Nanobody design against a Streptomyces CdiI C-terminal domain-containing protein

A phenylalanine on one strand of the target lay where the nanobody's CDR2 and CDR3 loops met, with both resting against it. The target was a CdiI C-terminal domain-containing protein from Streptomyces, possibly a single domain of it.

Target sequence: MSLSHWSVVQYEASWRRCLGLLVEGGPDTTSCLVTSITDPANSNFLFCWPLYRSGSVIYVQNSIIFLNELAEEFAPDEPWRFVEPRSTVDEDGQAISEWRTTVQDVEEFLRTGAL

Starting nanobody: QVQLVESGGGLVQAGDSLRLSCAASGRIFGVDTIGWFRQALGKEREFVAVIIWNFGKKYYTDSVKGRFTISRDNAKNTVYLQMNSLKPEDTAVYYCARSRLVPGSSYTSEEDVDYWGQGTQVTVSS

In silico complex, binder last:
């Protein structure tokens, strides 16, 4: 098994940037938290949590980005660019699991630094 | 222990369609891949298509994109491969394959496959 490509500091920096986007980007902003990334030379996917803002509500899903499916090289600094539009049902009619949080919760999280 | 049973292979003409089925027994986890590899006579086995079980994410090798569609039915623990616009070069034994997707693995590598079906022959005549 390949070890994680990012350090804890890199995950924290990426998460703060991506959560900041949700707060500052307006009521229909999409962002993405990379939750597991290995060296692209050793893996062809990554795990992530797409974040879909709808007004003050943020929907969170658990997903995978296929690196070799992308039309352009994955940009780790801007993972939200590689997230598909929100859907609650996949192509086969199966429900897509998601949870809710709020912009207020994210703002509190960013303020306190609790990761 | 997981068993995979393929069905739906056969002899068809170029341009025809076929639908393969892969029924899985045993538990399928959300990060498991179920997919298809194929082996033409005298060639190495090659990746065709895969679906990540609970995520519903799908990936296809370039030569079948737009012609083949993978899908799943969670209630039946079954994956399907709809093969349209078949060409003679699609002739092969098609194997259902299952793996678990973990960091460092590859969803297109047969080295990460832990269970194989026995295969079903697809023959496409010109």
């Amino acid at each position: 098994m390949s070890l994680s490509h990012w350090s804890v500091v890199q995950y924290e920096a990426s998460w703060r940037r991506c959560l900041g986007l949700l707060v500052e980007g307006g009521p229909d902003t999409t962002s993405c938290l990379v939750t597991s990334i290995t060296d692209p030379a050793n893996s062809n996917f990554l795990f992530c949590w797409p974040l879909y803002r709808s007004g003050s509500v943020i929907y969170v899903q658990n997903s995978i980005i296929f690196l070799n499916e992308l039309a352009e090289e994955f940009a780790p600094d801007e993972p939200w660019r590689f997230v598909e539009p929100r859907s609650t049902v996949d192509e086969d009619g199966q429900a897509i699991s998601e949870w809710r949080t709020t912009v207020q919760d994210v703002e509190e999280f960013l303020r306190t630094g609790a990761l | 222990q997981v068993q995979l049973v393929e069905s739906g292979g056969g002899l068809v003409q170029a341009g025809d369609s076929l639908r393969l089925s892969c029924a899985a027994s045993g538990r399928i986890f959300g990060v498991d891949t179920i997919g298809w590899f194929r082996q033409a006579l005298g060639k190495e086995r090659e990746f065709v298509a895969v679906i990540i079980w609970n995520f519903g994410k799908k990936y296809y090798t370039d030569s079948v994109k737009g012609r083949f569609t993978i899908s799943r039915d969670n209630a039946k623990n079954t994956v399907y491969l709809q093969m349209n616009s078949l060409k003679p070069e699609d002739t092969a034994v098609y194997y259902c394959a299952r793996s678990r997707l973990v960091p460092g693995s590859s969803y297109t590598s047969e080295e990460d496959v832990d269970y194989w079906g026995q295969g079903t022959q697809v023959t496409v005549s010109s």

Every structure, and whether each mutation helped or hurt binding, came from computation and was not checked by experiment. Residues were numbered sequentially along each chain, not by an antibody scheme, and all mutations were in the binder.

That phenylalanine, F66, formed a hydrophobic surface with target F45, F47 and I64. Binder I52, F55, K57 and Y59 in CDR2 covered it, along with L101 and Y107 in CDR3 and V31 in CDR1. The target's loops supplied N44 for hydrogen bonds and E84, D90, E91 and D92 for salt bridges. Each variant was compared with the parent sequence, meaning the best design up to that point.

1. K57W in CDR2 and L101I in CDR3 were together predicted to destabilize the complex greatly. In the parent sequence, K57 lay against target F66 and formed a salt bridge with E84, while L101 touched target F45. Tryptophan removed the charge and isoleucine moved a branch closer to the backbone, but the variant could not be placed reliably, and either change could have been responsible.

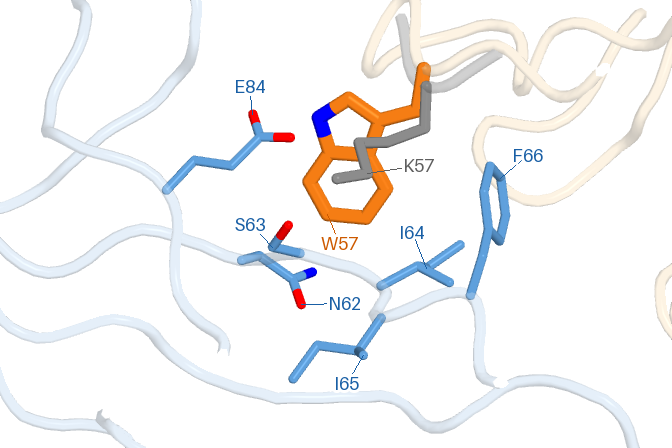
K57W laid onto the parent pose near target I64, F66 and E84, with the old side chain gray, the new one orange and target residues blue. Only one of the repeated predictions is pictured each time, with dashes for its possible hydrogen bonds; only those that persist from model to model count as bonds in the text.

2. Pairing G56L in CDR2 with Y107E in CDR3 gave a large predicted destabilization. G56 had only grazed target D90, whereas Y107 had rested on target F45 and F66 and hydrogen-bonded to N44 and N68. No dependable binding arrangement emerged. A carboxylate probably suited that aromatic surface poorly, though the added bulk at position 56 may also have mattered.

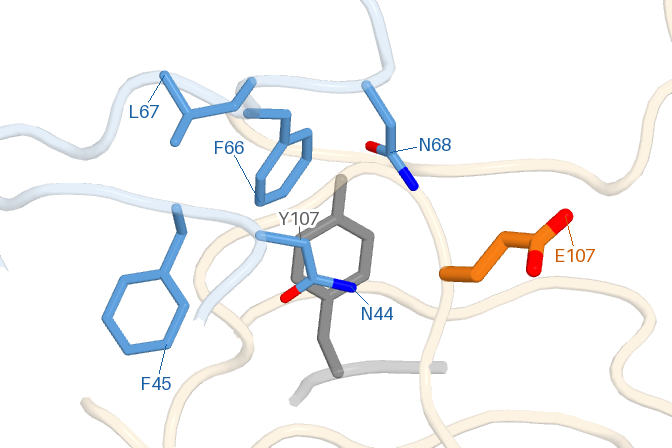
Y107E laid onto the parent pose beside target N44, F45, F66 and N68.

3. L101F, on its own, was predicted to destabilize the complex severely. The leucine had leaned on target F45, and the model gave no trustworthy position for the variant. Since phenylalanine is also hydrophobic, the result suggested that size or shape mattered at this position.

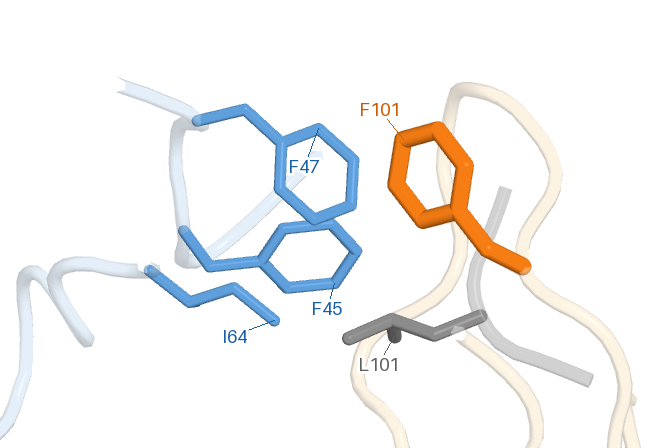
L101F with target F45, F47 and I64.

4. The CDR1 mutation I34M was predicted to stabilize the complex, and it became part of the parent sequence. Neither isoleucine nor methionine made a lasting contact with the target, so the contacts did not explain the gain. An effect on the packing beneath the binding loops was one possibility.

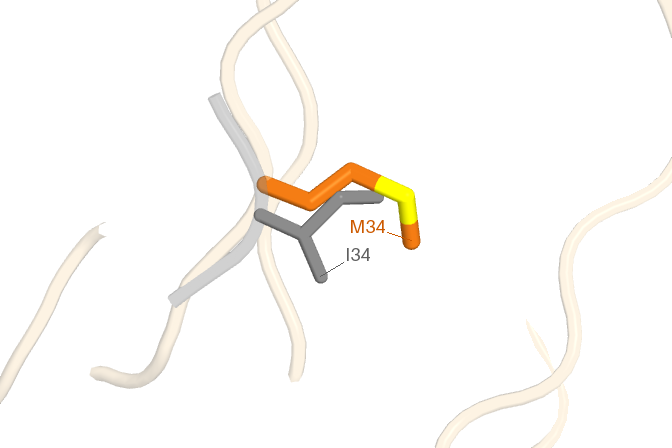
I34M, with no target residue near enough to be drawn.

5. With Y59F in CDR2, the complex was predicted to be less stable. Phenylalanine still lay against target F66, N68 and E69, but it lacked the hydrogen bond that tyrosine made to N68 in the parent sequence. Binder N74, in the framework, also lost its hold on target Q94. The hydroxyl seemed useful where the aromatic surface met polar residues.

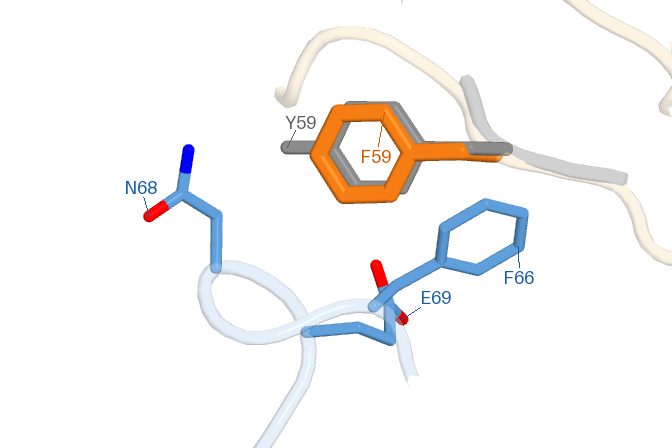
Y59F beside target F66, N68 and E69.

6. G104E in CDR3 was predicted to destabilize the complex strongly. Glycine had brushed target T38, N42 and S43, and glutamate made similarly faint contact with target S2, N42 and N44. Farther away, binder K57 exchanged its salt bridge to target E84 for one to E69 and left I64, while binder Y59 shifted its contacts. The larger, charged residue may have altered how the whole nanobody sat without gaining a firm partner itself.

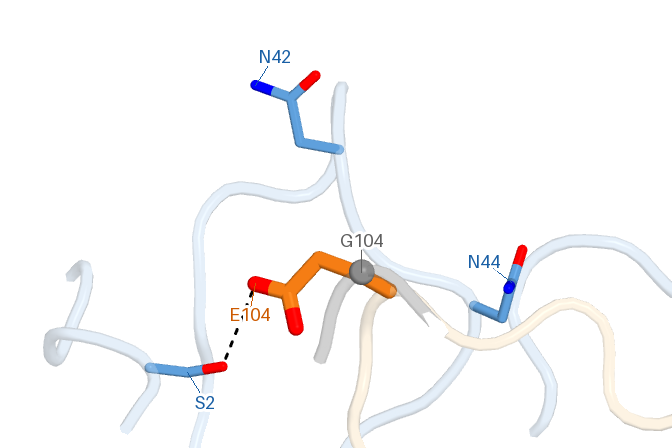
G104E near target S2, N42 and N44, with the old binder laid onto the new pose.

7. W53L in CDR2 and Y107F in CDR3 were together predicted to stabilize the complex, and both joined I34M in the parent sequence. Position 53 had no persistent target contact before or after. F107 kept the ring against target N44, F45 and F66 while giving up the hydrogen bonds to N44 and N68, and framework R72 gained packing against target D92. Those hydrogen bonds therefore looked dispensable, but the gain could not be assigned to either mutation alone.

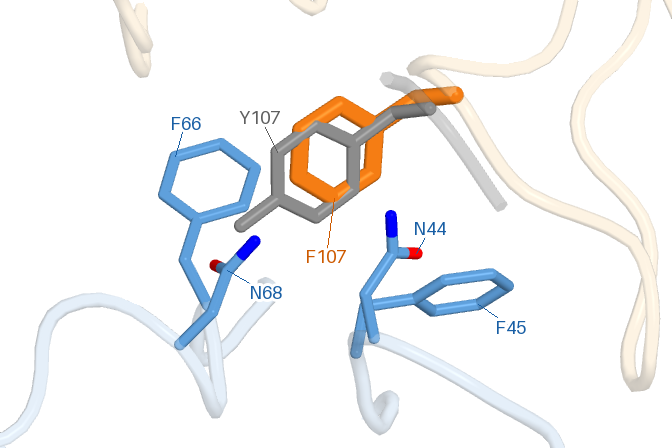
Y107F among target N44, F45, F66 and N68.

8. For L101V, the prediction was a much less stable complex. Leucine in the parent sequence now reached both target F45 and F47, and the shorter valine reached only F45. Binder S106 and T108 lost their hydrogen bonds to target N44, and binder I52 left target I64. Leucine's reach apparently helped to seat the rest of CDR3.

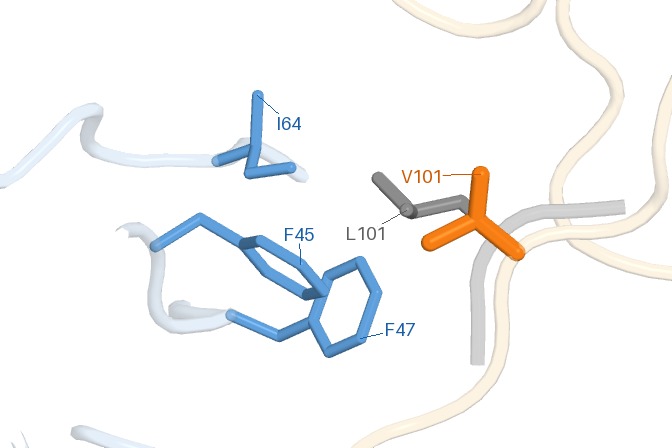
L101V facing target F45, F47 and I64.

9. The CDR3 pair L101M and F107S was predicted to destabilize the complex substantially. Methionine retained target F45 but not F47. Serine hydrogen-bonded to target N44 but gave up the ring's contacts with F45 and F66, and binder T108 lost its own bond to N44. New polar contacts seemed a poor exchange for hydrophobic coverage, although the two mutations' shares could not be separated.

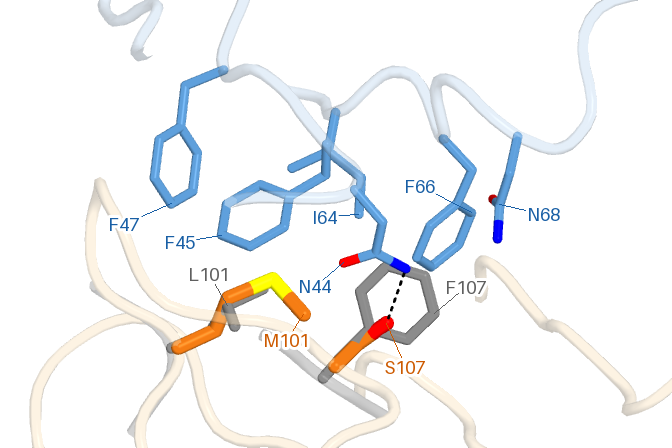
F107S and L101M with target N44, F45, F47 and F66.

10. K58N in CDR2 brought a large predicted destabilization of the complex. Lysine had formed salt bridges with target E91 and D92, whereas asparagine touched and hydrogen-bonded to E91 only. Binder K57 gained a hydrogen bond to the backbone of target I64, but binder R72 lost its backbone hydrogen bond to target D92, and binder I52 and L101 came away from target I64 and F47, respectively. This acidic loop appeared to need a positive charge, which a neutral amide could not supply.

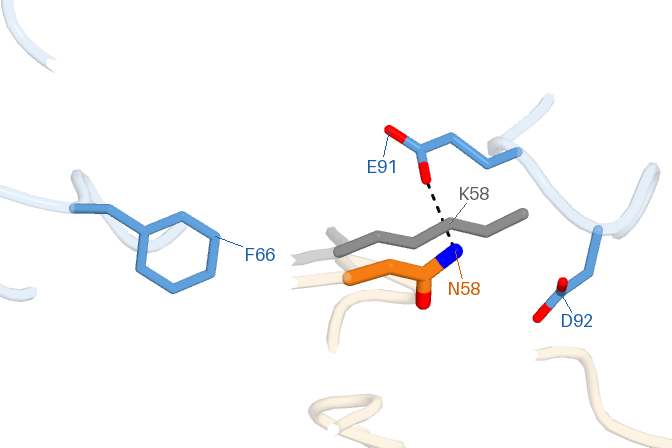
K58N near target F66, E91 and D92.

11. The L101T variant was predicted to form a far less stable complex. Threonine, like valine, kept target F45 and missed F47. Binder P103 picked up target S36, but binder S106, F107 and T108 all lost contacts with target N44. The resemblance to L101V pointed to the short, beta-branched shape more than to the hydroxyl.

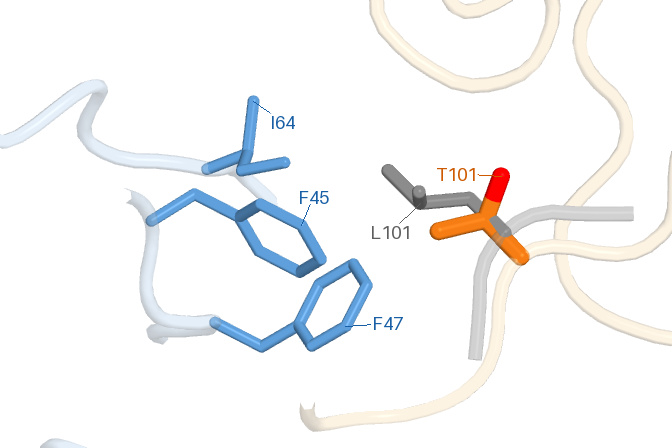
L101T next to target F45, F47 and I64.

12. Combining K57L with G104R was predicted to destabilize the complex sharply. K57 had laid its aliphatic stem on target I64 and F66 and paired its charge with E84, while G104 had skimmed target T38 and N42. The variant's placement was too uncertain to show new contacts. Loss of the salt bridge and crowding at position 104 were both plausible causes.

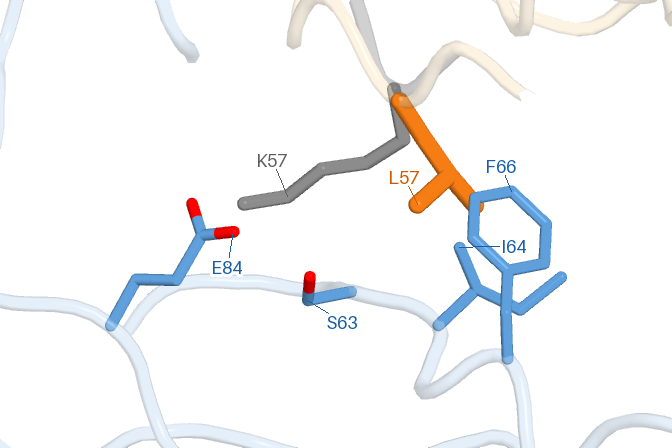
K57L laid onto the parent pose by target S63, I64, F66 and E84.

13. F55L in CDR2 came with P103W in CDR3, and the predicted destabilization was large. L55 stayed on target N62, S63 and I64 but no longer reached F47. Proline had also touched target F47, whereas tryptophan lay against target S4, S36, I37 and T38. Binder T108 lost its hydrogen bond to target N44 as well. Uncovering F47 may have outweighed the new contacts, though neither mutation was tested alone.

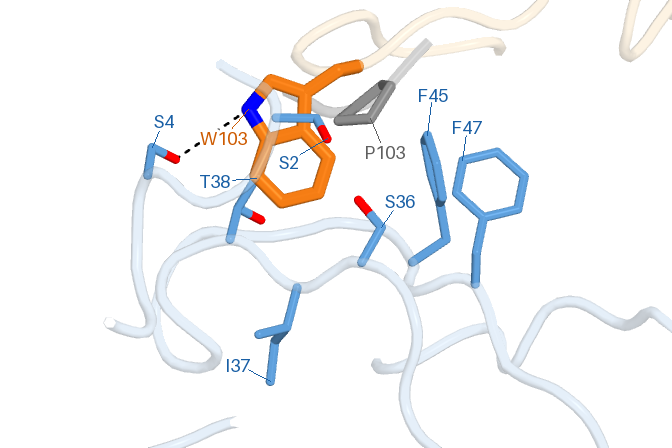
P103W with target S4, S36, I37, T38 and F47.

14. K58I and F107N, made together, were predicted to destabilize the complex greatly. They removed the charge that had paired with target E91 and D92 and the ring that had covered target F45 and F66. No credible binding geometry was found, so either loss, or both, could have accounted for the result.

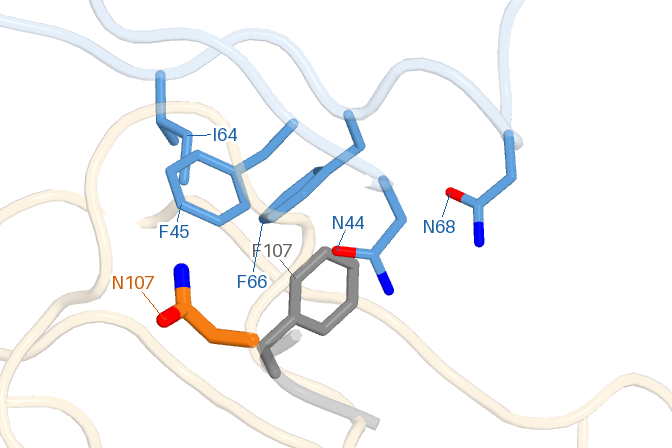
F107N laid onto the parent pose near target N44, F45, F66 and N68.

15. L101Y was predicted to leave the complex much less stable. Tyrosine touched target F47 but lost F45, the reverse of valine and threonine. Binder S106 and F107 lost contacts with target N44, and binder I52 parted from target I64. Taken with L101F, this suggested that an aromatic ring fitted poorly where leucine had spanned both phenylalanines.

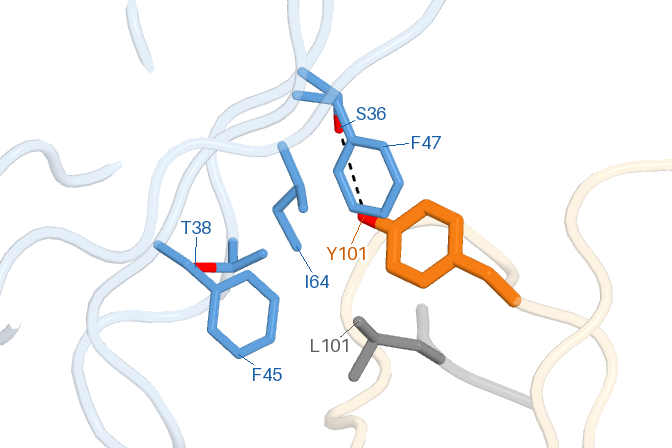
L101Y beside target S36, T38, F45, F47 and I64.

The best design was variant 7, which carried I34M, W53L and Y107F. It was predicted to form a far more stable complex than the starting nanobody, with moderate confidence in the modelled interface.

Final nanobody: QVQLVESGGGLVQAGDSLRLSCAASGRIFGVDTMGWFRQALGKEREFVAVIILNFGKKYYTDSVKGRFTISRDNAKNTVYLQMNSLKPEDTAVYYCARSRLVPGSSFTSEEDVDYWGQGTQVTVSS

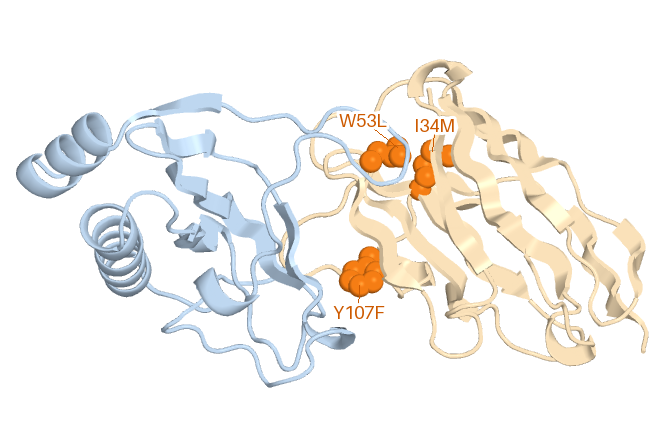
The whole final complex, with the target pale blue, the binder pale orange and the side chains that differ from the start as orange spheres.

The predictions favored a binder that covered target F45, F47, I64 and F66 with closely fitting hydrophobic side chains. The clearest preference was for leucine at binder position 101, spanning target F45 and F47, since both shorter and aromatic replacements fared far worse. An aromatic ring at binder 107 also appeared to be favored, as did keeping F55 and P103 against target F47, although that evidence came from paired mutations. Binder V31 and I52 completed the cover and were never varied.

Around this center, the predictions favored lysine at binder 58 for target E91 and D92, tyrosine at binder 59 beside target N68, and glycine at binder 104. Less directly, they supported lysine at binder 57 for target E84. The best design also kept binder R72 against target D90 and D92, binder N74 against target Q94, and binder S106 and T108 hydrogen-bonded to target N44. The changes to avoid, by these predictions, were neutralizing the CDR2 lysines, reshaping L101, putting a small polar or acidic residue at 107, and adding bulk or charge at 103 and 104.